Student: The target is a bacterial RusA family crossover junction endodeoxyribonuclease: MGVGFNPIVLPGNPIPKQRPRLSRYGKAYDPQCKEKKDTQLQLYNQWQCGVLKCAIGIDFKFVFHPPKSWSKKRKAACCEYSHTIPCDVDNLVKFYMDCMNGIVFHDDRQVIDITATKTYAMGDGNTKICLRVFDDE

The starting antibody Fv, numbered sequentially along each chain, is: VH: EVQLQQSGAELVRPGSSVKISCKGSGYTYGMFNANWVKQRPGQGLEWIGQIITLIDYINYNGKFKGKATLTADKSSSTAYMQLSSLTSEDSAVYFCASSHYEGVTLFAFWGQGTSVTVSS VL: DIVLTQSPASLTVSLGQRATISCRASESDDDNLRRYLHWYQQKPGQPPKLLIYRASNLASGIPARFSGSGSRTDFTLTINPVEADDVATYYCQQANVYSSTFGGGTKLEIK

Predicted complex (target, then binder):
């Protein structure tokens, strides 16, 4: 069983990974470079344990603010509509693991266990990340 | 224990450039970061900008965009600030400031300061 | 950008008395600024030295006669009792992950 840490709480609606794109010159580029840098800065500021080299587990909780177009009744029933969030949970995990690489852990092969959920809730949205470490022999 | 050692005093002519350094020691891998702060004689403190080497992050106070350029050498835990197009207004003591486990928003450690004098 | 206004600009007190220095922010959301507001002491010819972090926490090695309080936009550094070693200029600072600003400073003198 891993050793627990204080949770990382990132503000704003969770961000799903987008595929790299090609420039007009054929060079691949990351369309989310700005979002990634901002997320890395927040991670760097909240993660005080250095770059882990052991096996780790990661628990993600992705919380979205409900669409403004929803009625007040629908917003009040946020949990009933969690399955309608228009993004894949695996793309959410991929974005944040890409951001964590080199800050929280050295190599994503260290990650041996992942849990992830996505939901709506009232508020501004957030991403909660809990790290667990496992002893090495 | 974290320590920051800055380069020595500079006497330079108007219109020239100067590059000063801040070498960190005692950091856990990846934790080196540097903030630069200006203080003119008898005046208060002005934040210039920040560099975080692990994530290749640089940000500037808008007042210093075009004046200051921040760089770093990750392998030697050394940050650099270049000041360009120097005028008498750039004569000041320049500090580097940093953190370790406290997060990047707290300036827990300070270099000794580097005096830059711009004189004809 | 957050503007920090310190008052007074200069303060003269007798040894053993209480000194109170104010830092007022131009804007804040409720309690968030408290987590990013810090106090520094600077003596002539020296770099600033951290006194109080996150509004009210005493930095390592700083005497208990220094304290910080406040919330939202109004923050206070208190020195009680004032000792001769406290002659310095005091700065408040707001520092979030994107930027930092300092107050204009308050010079403390002993009469």
């Amino acid at each position: 069983m891993g050793v627990g840490f204080n949770p990382i709480v990132l503000p704003g609606n969770p961000i799903p990974k987008q595929r790299p794109r090609l420039s007009r010159y054929g060079k691949a580029y990351d369309p989310q470079c700005k979002e990634k840098k901002d997320t890395q800065l927040q991670l760097y500021n909240q993660w005080q344990c250095g770059v882990l080299k052991c096996a780790i587990g990661i628990d993600f909780k992705f919380v979205f603010h409900p669409p403004k177009s929803w009625s007040k009744k629908r917003k009040a029933a946020c949990c009933e509509y969690s399955h309608t969030i228009p993004c894949d949970v695996d793309n959410l995990v991929k974005f944040y693991m890409d951001c964590m690489n080199g800050i929280v852990f050295h190599d994503d092969r260290q990650v041996i266990d992942i849990t992830a959920t996505k939901t709506y809730a009232m508020g501004d949205g957030n991403t909660k990340i809990c790290l667990r470490v496992f002893d090495d022999e | 224990e974290v320590q920051l050692q800055q380069s020595g005093a500079e006497l330079v002519r108007p219109g020239s450039s100067v590059k000063i350094s801040c070498k960190g020691s005692g950091y856990t891998y990846g934790m080196f970061n540097a903030n630069w702060v200006k203080q003119r004689p008898g005046q208060g403190l002005e934040w210039i900008g920040q560099i975080i080497t692990l994530i290749d992050y640089i940000n500037y106070n808008g007042k210093f965009k075009g004046k200051a350029t921040l760089t770093a050498d990750k392998s030697s835990s050394t940050a650099y600030m270049q000041l360009s197009s120097l005028t008498s207004e750039d004569s000041a003591v320049y500090f580097c400031a940093s953190s370790h486990y406290e997060g990047v928003t707290l300036f827990a450690f300070w270099g000794q300061g580097t005096s830059v004098t711009v004189s004809s | 950008d957050i503007v920090l206004t310190q008052s007074p600009a200069s303060l003269t007190v007798s040894l053993g008395q209480r000194a109170t220095i104010s830092c007022r922010a131009s804007e804040s959301d409720d309690d968030n600024l408290r987590r990013y507001l810090h106090w520094y002491q600077q003596k002539p010819g020296q770099p600033p030295k951290l006194l109080i972090y996150r509004a009210s926490n005493l930095a390592s090695g700083i005497p208990a006669r220094f304290s910080g309080s406040g919330s939202r936009t109004d923050f206070t550094l208190t020195i009680n009792p004032v000792e001769a070693d406290d002659v310095a200029t005091y700065y408040c600072q707001q520092a979030n992950v994107y930027s930092s600003t300092f107050g204009g400073g308050t010079k403390l003198e002993i009469k």

Where do they meet?

Tutor: Mainly along the target helix spanning Lys37 to Asn45, and at nearby loop residues Gln48, Val51 and Ile103. All structures and binding effects here are computed, not measured.

Student: What does heavy-chain T105S + light-chain V97E do?

Tutor: Thr105 grazes target Asn45, while Val97 packs against target Leu41 and Asn45. The variant scores far below the starting design and yields no reliable pose. A charge beside the hydrophobic Leu41 may be costly, though neither edit is isolated.

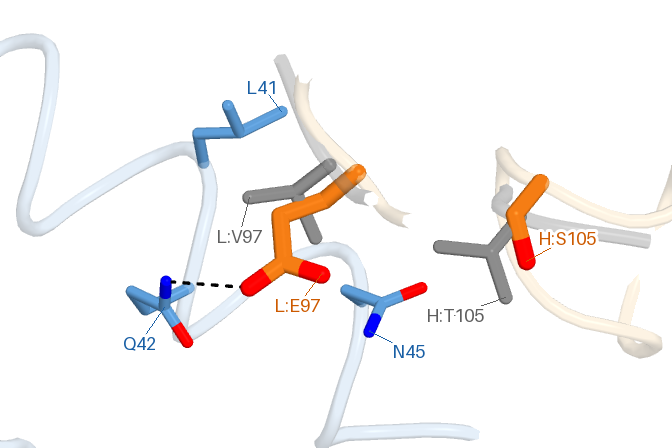
Light-chain V97E + heavy-chain T105S near target Leu41, Gln42 and Asn45, with old side chains gray, new ones orange and target residues blue. These views use one predicted model apiece and draw its polar contacts as dashes; the text follows the consensus of the predictions, so the two can differ.

Student: And heavy-chain H100E + light-chain D31E?

Tutor: Neither old residue has a steady target contact. Predicted binding is stronger, so this becomes the baseline. Glu100 only brushes target Gln48, and Glu31 stays clear. Heavy-chain Tyr29 trades target Val51 for Cys49 and Gly50, and heavy-chain Met31 gains packing on target Tyr44 as other contacts there fade. Any benefit seems indirect.

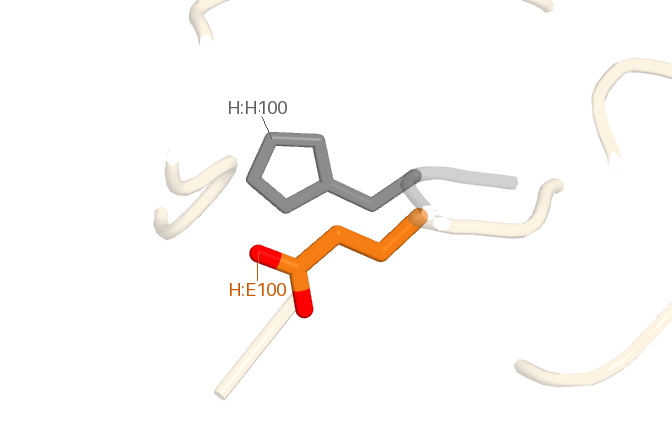
Heavy-chain H100E, with no target residue close enough to draw.

Student: What about heavy-chain G103Y+T105Q?

Tutor: Gly103 lightly touches target Tyr44, Asn45 and Gln48; Thr105 packs against Asn45. The predicted effect is strongly negative. Tyr103 packs on Asn45 and forms a backbone hydrogen bond with it, but Gln105 disengages and heavy-chain Asn33 leaves Tyr44. The loop may need glycine's flexibility.

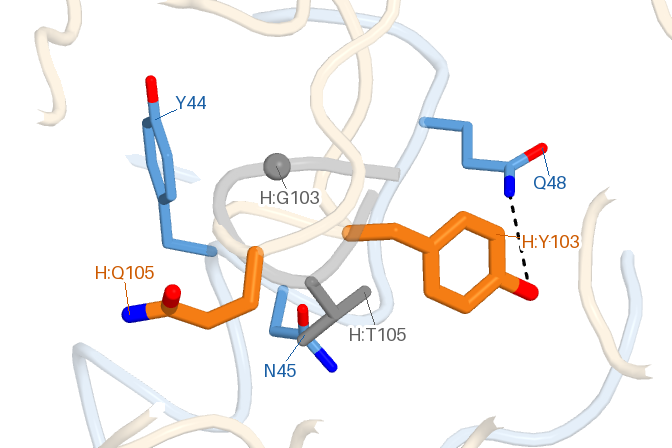
Heavy-chain G103Y+T105Q near target Tyr44, Asn45 and Gln48.

Student: Heavy-chain G30P+F32R?

Tutor: Gly30 has no lasting contact, and Phe32 grazes target Tyr44. The pair is predicted to weaken binding. Arg32 packs on Tyr44 and Pro30 makes no contact, but heavy-chain Met31 loses its backbone hydrogen bond and packing with Tyr44. Proline's rigidity may distort the loop.

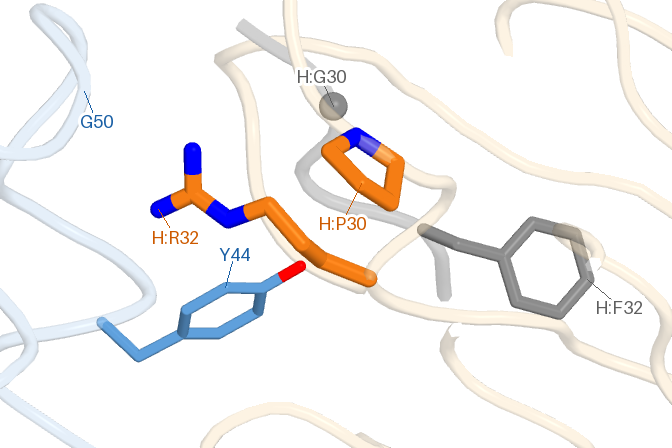
Heavy-chain F32R+G30P near target Tyr44 and Gly50.

Student: How does heavy-chain Y29I+E100S fare?

Tutor: Tyr29 lies against target Gln48, Cys49 and Gly50, and Glu100 brushes Gln48. This variant is inferior by the score. Ser100 still brushes Gln48, but Ile29 has no steady contact, and heavy-chain Tyr101 stops packing on Gln48. Isoleucine probably lacks the ring's reach.

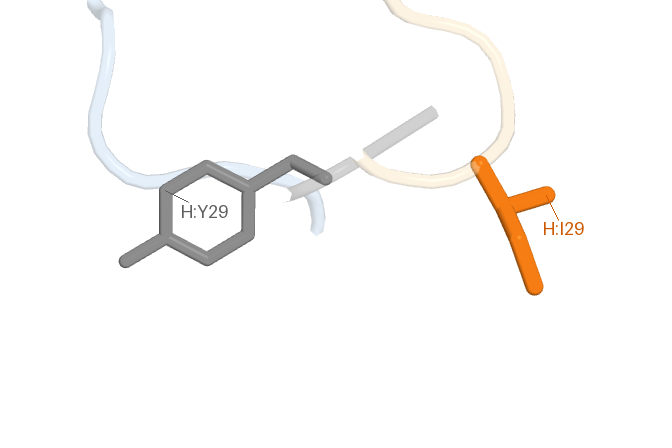
Heavy-chain Y29I, with the old binder laid onto the new pose and no target residue close enough to draw.

Student: What happens with heavy-chain F32Q+E102K+V104P+T105V?

Tutor: Phe32 grazes target Tyr44, and Glu102 target Asn45 and Gln48. Val104's backbone hydrogen-bonds to Asn45, where Thr105 packs. Predicted binding is weaker. The pose shifts: Pro104 packs on Tyr44, Val105 disengages, and Gln32 and Lys102 touch only lightly. Losing both holds on Asn45 may contribute, although light-chain Val97 gains a backbone bond there.

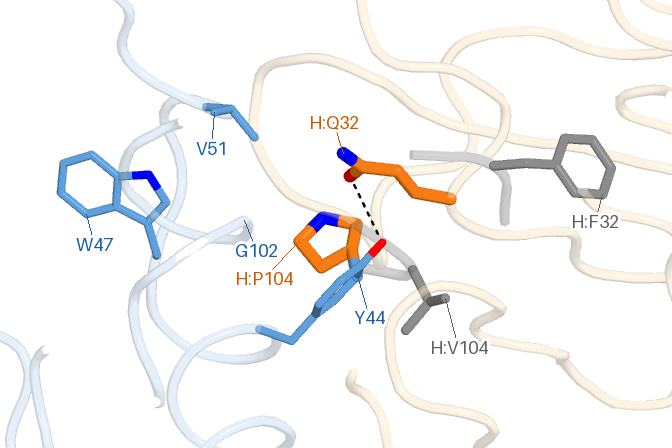
Heavy-chain V104P+F32Q near target Tyr44, Trp47, Val51 and Gly102, with the old binder laid onto the new pose.

Student: And heavy-chain Y29D+L54P+Y57V+G103N?

Tutor: Tyr29 covers target Gln48 to Gly50, Leu54 packs on target Tyr44 and Ile103, and Tyr57 on target Leu41. Gly103 skims the surface. The variant scores far below the baseline, with no dependable pose. Disturbing three packing residues together probably removes too much support.

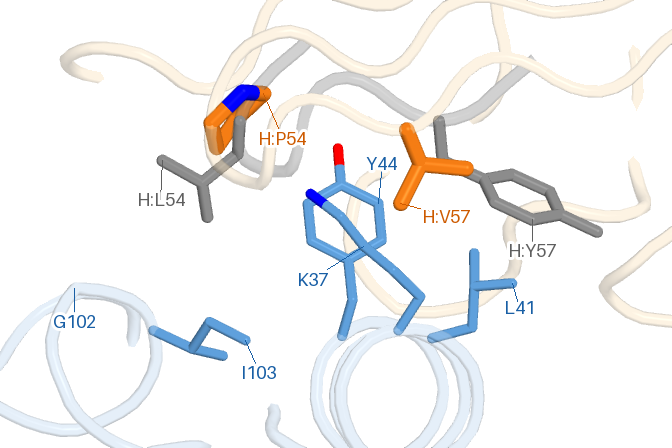
Heavy-chain Y57V+L54P near target Leu41, Tyr44 and Ile103.

Student: What of heavy-chain L54P+V104S?

Tutor: Leu54 bridges target Tyr44 and Ile103, and Val104's backbone bonds to target Asn45. The predicted effect is negative. Ser104 keeps that bond and adds another, but Pro54 hardly reaches Tyr44, and heavy-chain Tyr101 loses its packing on target Gln48. An extra hydrogen bond apparently cannot replace the lost packing.

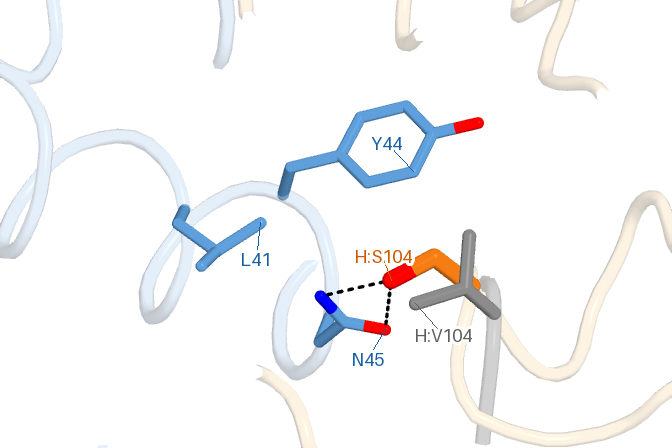
Heavy-chain V104S near target Leu41, Tyr44 and Asn45.

Student: Heavy-chain Y29M+L54F+I55G+Y57S?

Tutor: Tyr29 rests on the target's Gln48 loop. The other three together cover target Gln40, Leu41, Tyr44 and Ile103. Predicted binding is much weaker, and no trustworthy pose emerges. Glycine and serine likely leave the hydrophobic patch around Leu41 uncovered.

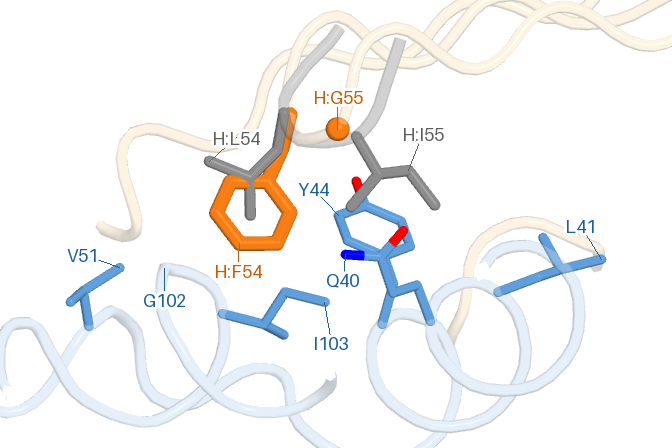
Heavy-chain L54F+I55G near target Leu41, Tyr44 and Ile103, laid onto the earlier design's pose.

Student: How about heavy-chain L54N+Y57D+E100Q + light-chain V97I?

Tutor: Leu54 contacts target Tyr44 and Ile103, Tyr57 target Leu41, and Val97 target Leu41 and Asn45; Glu100 brushes target Gln48. This is far inferior by the score, and its pose is uncertain. Polar asparagine and charged aspartate plausibly suit that greasy surface poorly.

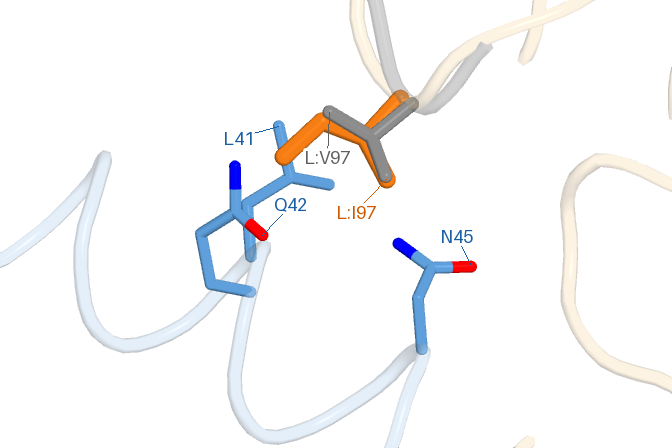
Light-chain V97I near target Leu41, Gln42 and Asn45, laid onto the earlier design's pose.

Student: And heavy-chain L54V + light-chain V97I?

Tutor: Again, Leu54 packs on target Tyr44 and Ile103, and Val97 on target Leu41 and Asn45. Predicted binding is about unchanged, so the baseline stays. Val54 keeps only Tyr44, while Ile97 adds target Gln42. Similar hydrophobic side chains seem tolerated, which points to the heavy-chain edits as the previous variant's problem.

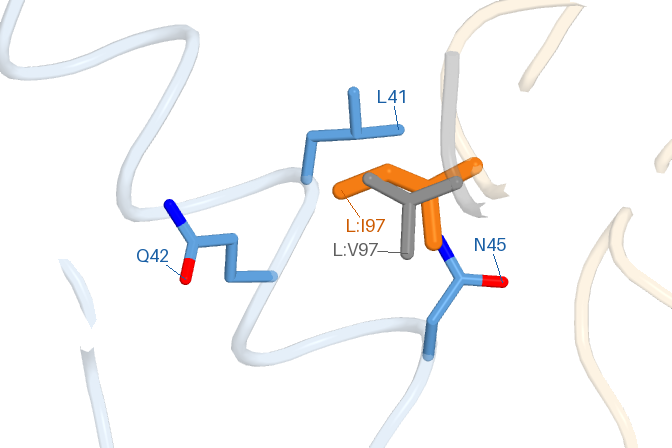
Light-chain V97I near target Leu41, Gln42 and Asn45.

Student: What does heavy-chain M31T + light-chain Y98T do?

Tutor: Met31 packs on target Tyr44, Gln48 and Gly50, with a backbone bond to Tyr44. Tyr98 hydrogen-bonds to target Asp38 and Gln42 and packs on Asp38 and Leu41. The edits are predicted to weaken binding greatly. Thr31 hydrogen-bonds to Tyr44 but loses the packing, and Thr98 merely grazes Leu41. Both threonines look too short.

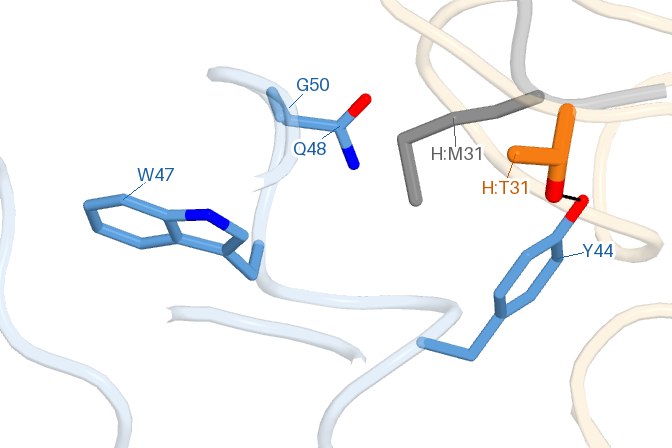
Heavy-chain M31T near target Tyr44, Trp47, Gln48 and Gly50.

Student: What about heavy-chain Y57V+G103H+V104A + light-chain Y98R?

Tutor: Tyr57 packs on target Leu41, Gly103 skims target Tyr44, Asn45 and Gln48, and Val104 bonds to Asn45. Tyr98 engages target Asp38, Leu41 and Gln42. The variant scores well below the baseline. Yet Val57 keeps Leu41, Ala104 keeps Asn45, and His103 hydrogen-bonds to Tyr44 and Asn45. Arg98 forms a salt bridge with Asp38 but approaches the positive target Lys34. That repulsion may hurt, though the contacts explain the drop poorly.

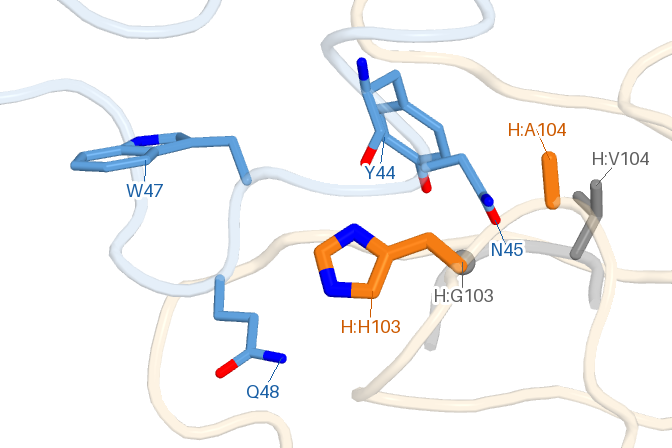
Heavy-chain G103H+V104A near target Tyr44, Asn45, Trp47 and Gln48.

Student: Heavy-chain M31W+L54W+I55S+G103W?

Tutor: Met31, Leu54 and Gly103 surround target Tyr44, while Ile55 packs on target Gln40, Leu41 and Ile103. The predicted effect is sharply negative, with no credible pose. Three tryptophans may crowd the site, while serine gives up hydrophobic contact.

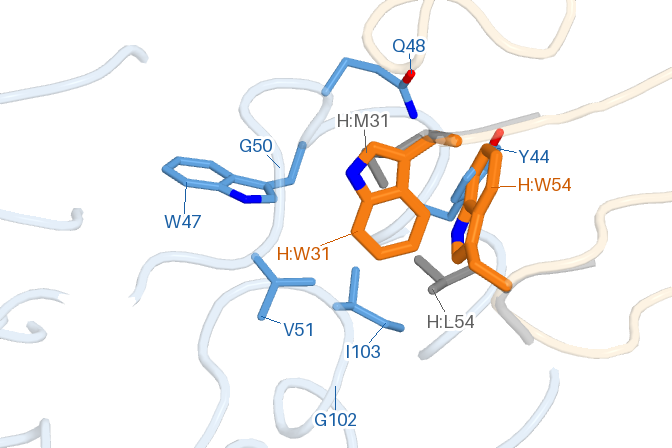
Heavy-chain L54W+M31W near target Tyr44, Gln48 and Ile103, laid onto the earlier design's pose.

Student: And heavy-chain F32R+V104Q+F107K + light-chain R34E?

Tutor: Phe32 grazes target Tyr44, and Val104's backbone bonds to target Asn45. Phe107 and Arg34 have no steady contact. This variant is superior by the score and becomes the baseline.

The pose shifts, and Gln104 hydrogen-bonds to target Gly4's backbone and packs on target Cys49. Heavy-chain Gly103 pairs backbones with target Gly50, and light-chain Arg35 gains a backbone bond to target Gln48, while heavy-chain Met31 loses its bond to Tyr44. Arg32 only grazes Tyr44; Lys107 and Glu34 stay clear. The new loop contacts may explain the gain, but no edit is isolated.

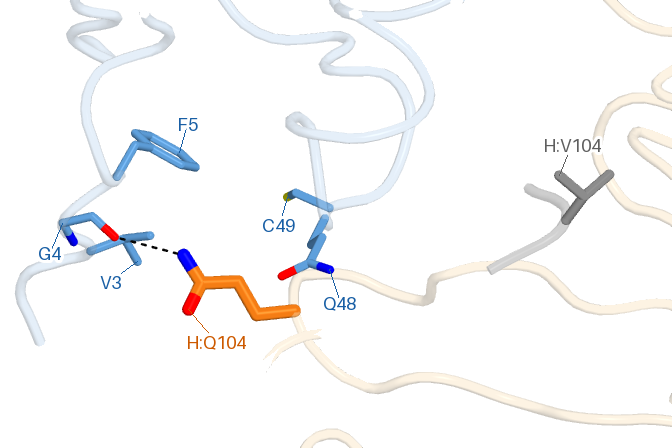
Heavy-chain V104Q near target Gly4, Gln48 and Cys49, with the old binder laid onto the new pose.

Student: How does heavy-chain R32S+I52L+L54Q+G103N fare?

Tutor: Arg32 grazes target Tyr44, Ile52 packs on it, and Leu54 spans it and target Ile103. Gly103 bonds to target Gly50. Predicted binding is far weaker. Ser32 and Leu52 keep similar contacts, but Gln54 swaps its packing for a hydrogen bond to target Gly102's backbone, and Asn103 disengages. Those two losses are the likeliest causes.

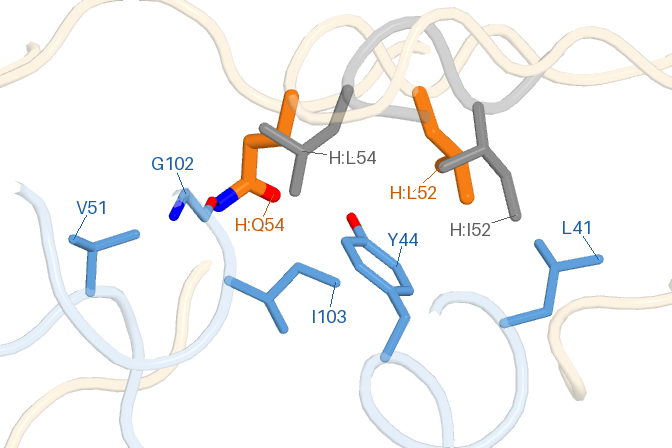
Heavy-chain L54Q+I52L near target Leu41, Tyr44, Gly102 and Ile103.

Student: Which design comes out best overall?

Tutor: The one carrying heavy-chain F32R+H100E+V104Q+F107K + light-chain D31E+R34E. It scores far above the start, with a moderately confident predicted interface. Its sequence is: VH: EVQLQQSGAELVRPGSSVKISCKGSGYTYGMRNANWVKQRPGQGLEWIGQIITLIDYINYNGKFKGKATLTADKSSSTAYMQLSSLTSEDSAVYFCASSEYEGQTLKAFWGQGTSVTVSS VL: DIVLTQSPASLTVSLGQRATISCRASESDDENLERYLHWYQQKPGQPPKLLIYRASNLASGIPARFSGSGSRTDFTLTINPVEADDVATYYCQQANVYSSTFGGGTKLEIK

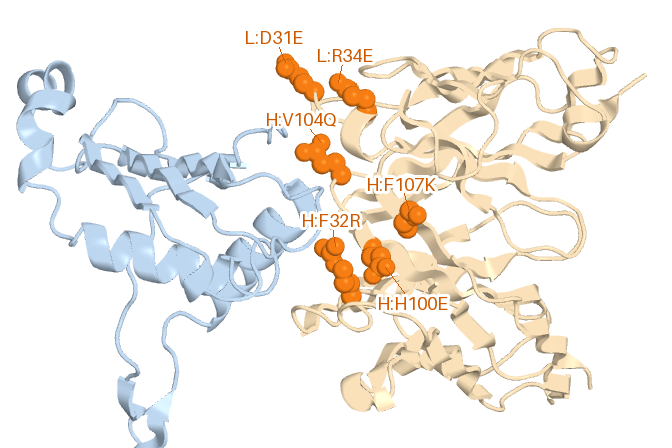
The final complex, with the target pale blue, the binder pale orange and side chains that differ from the start as orange spheres.

Student: So what does this target want?

Tutor: The predictions favor hydrophobic cover over target Leu41, Tyr44 and Ile103, supplied by heavy-chain Ile52, Leu54, Ile55 and Tyr57 and light-chain Val97. Around that core they favor heavy-chain Tyr29 reaching target Lys53, Tyr101 on target Gln48 and Cys49, a small Gly103 against target Gly50, and a long, polar Gln104 reaching target Gly4.

They disfavor polar or charged replacements in the core, prolines in these loops, added bulk around target Tyr44 and replacing heavy-chain Gly103. Extra hydrogen bonds alone are no guarantee of a better score. Since every variant combines edits, each preference remains an inference.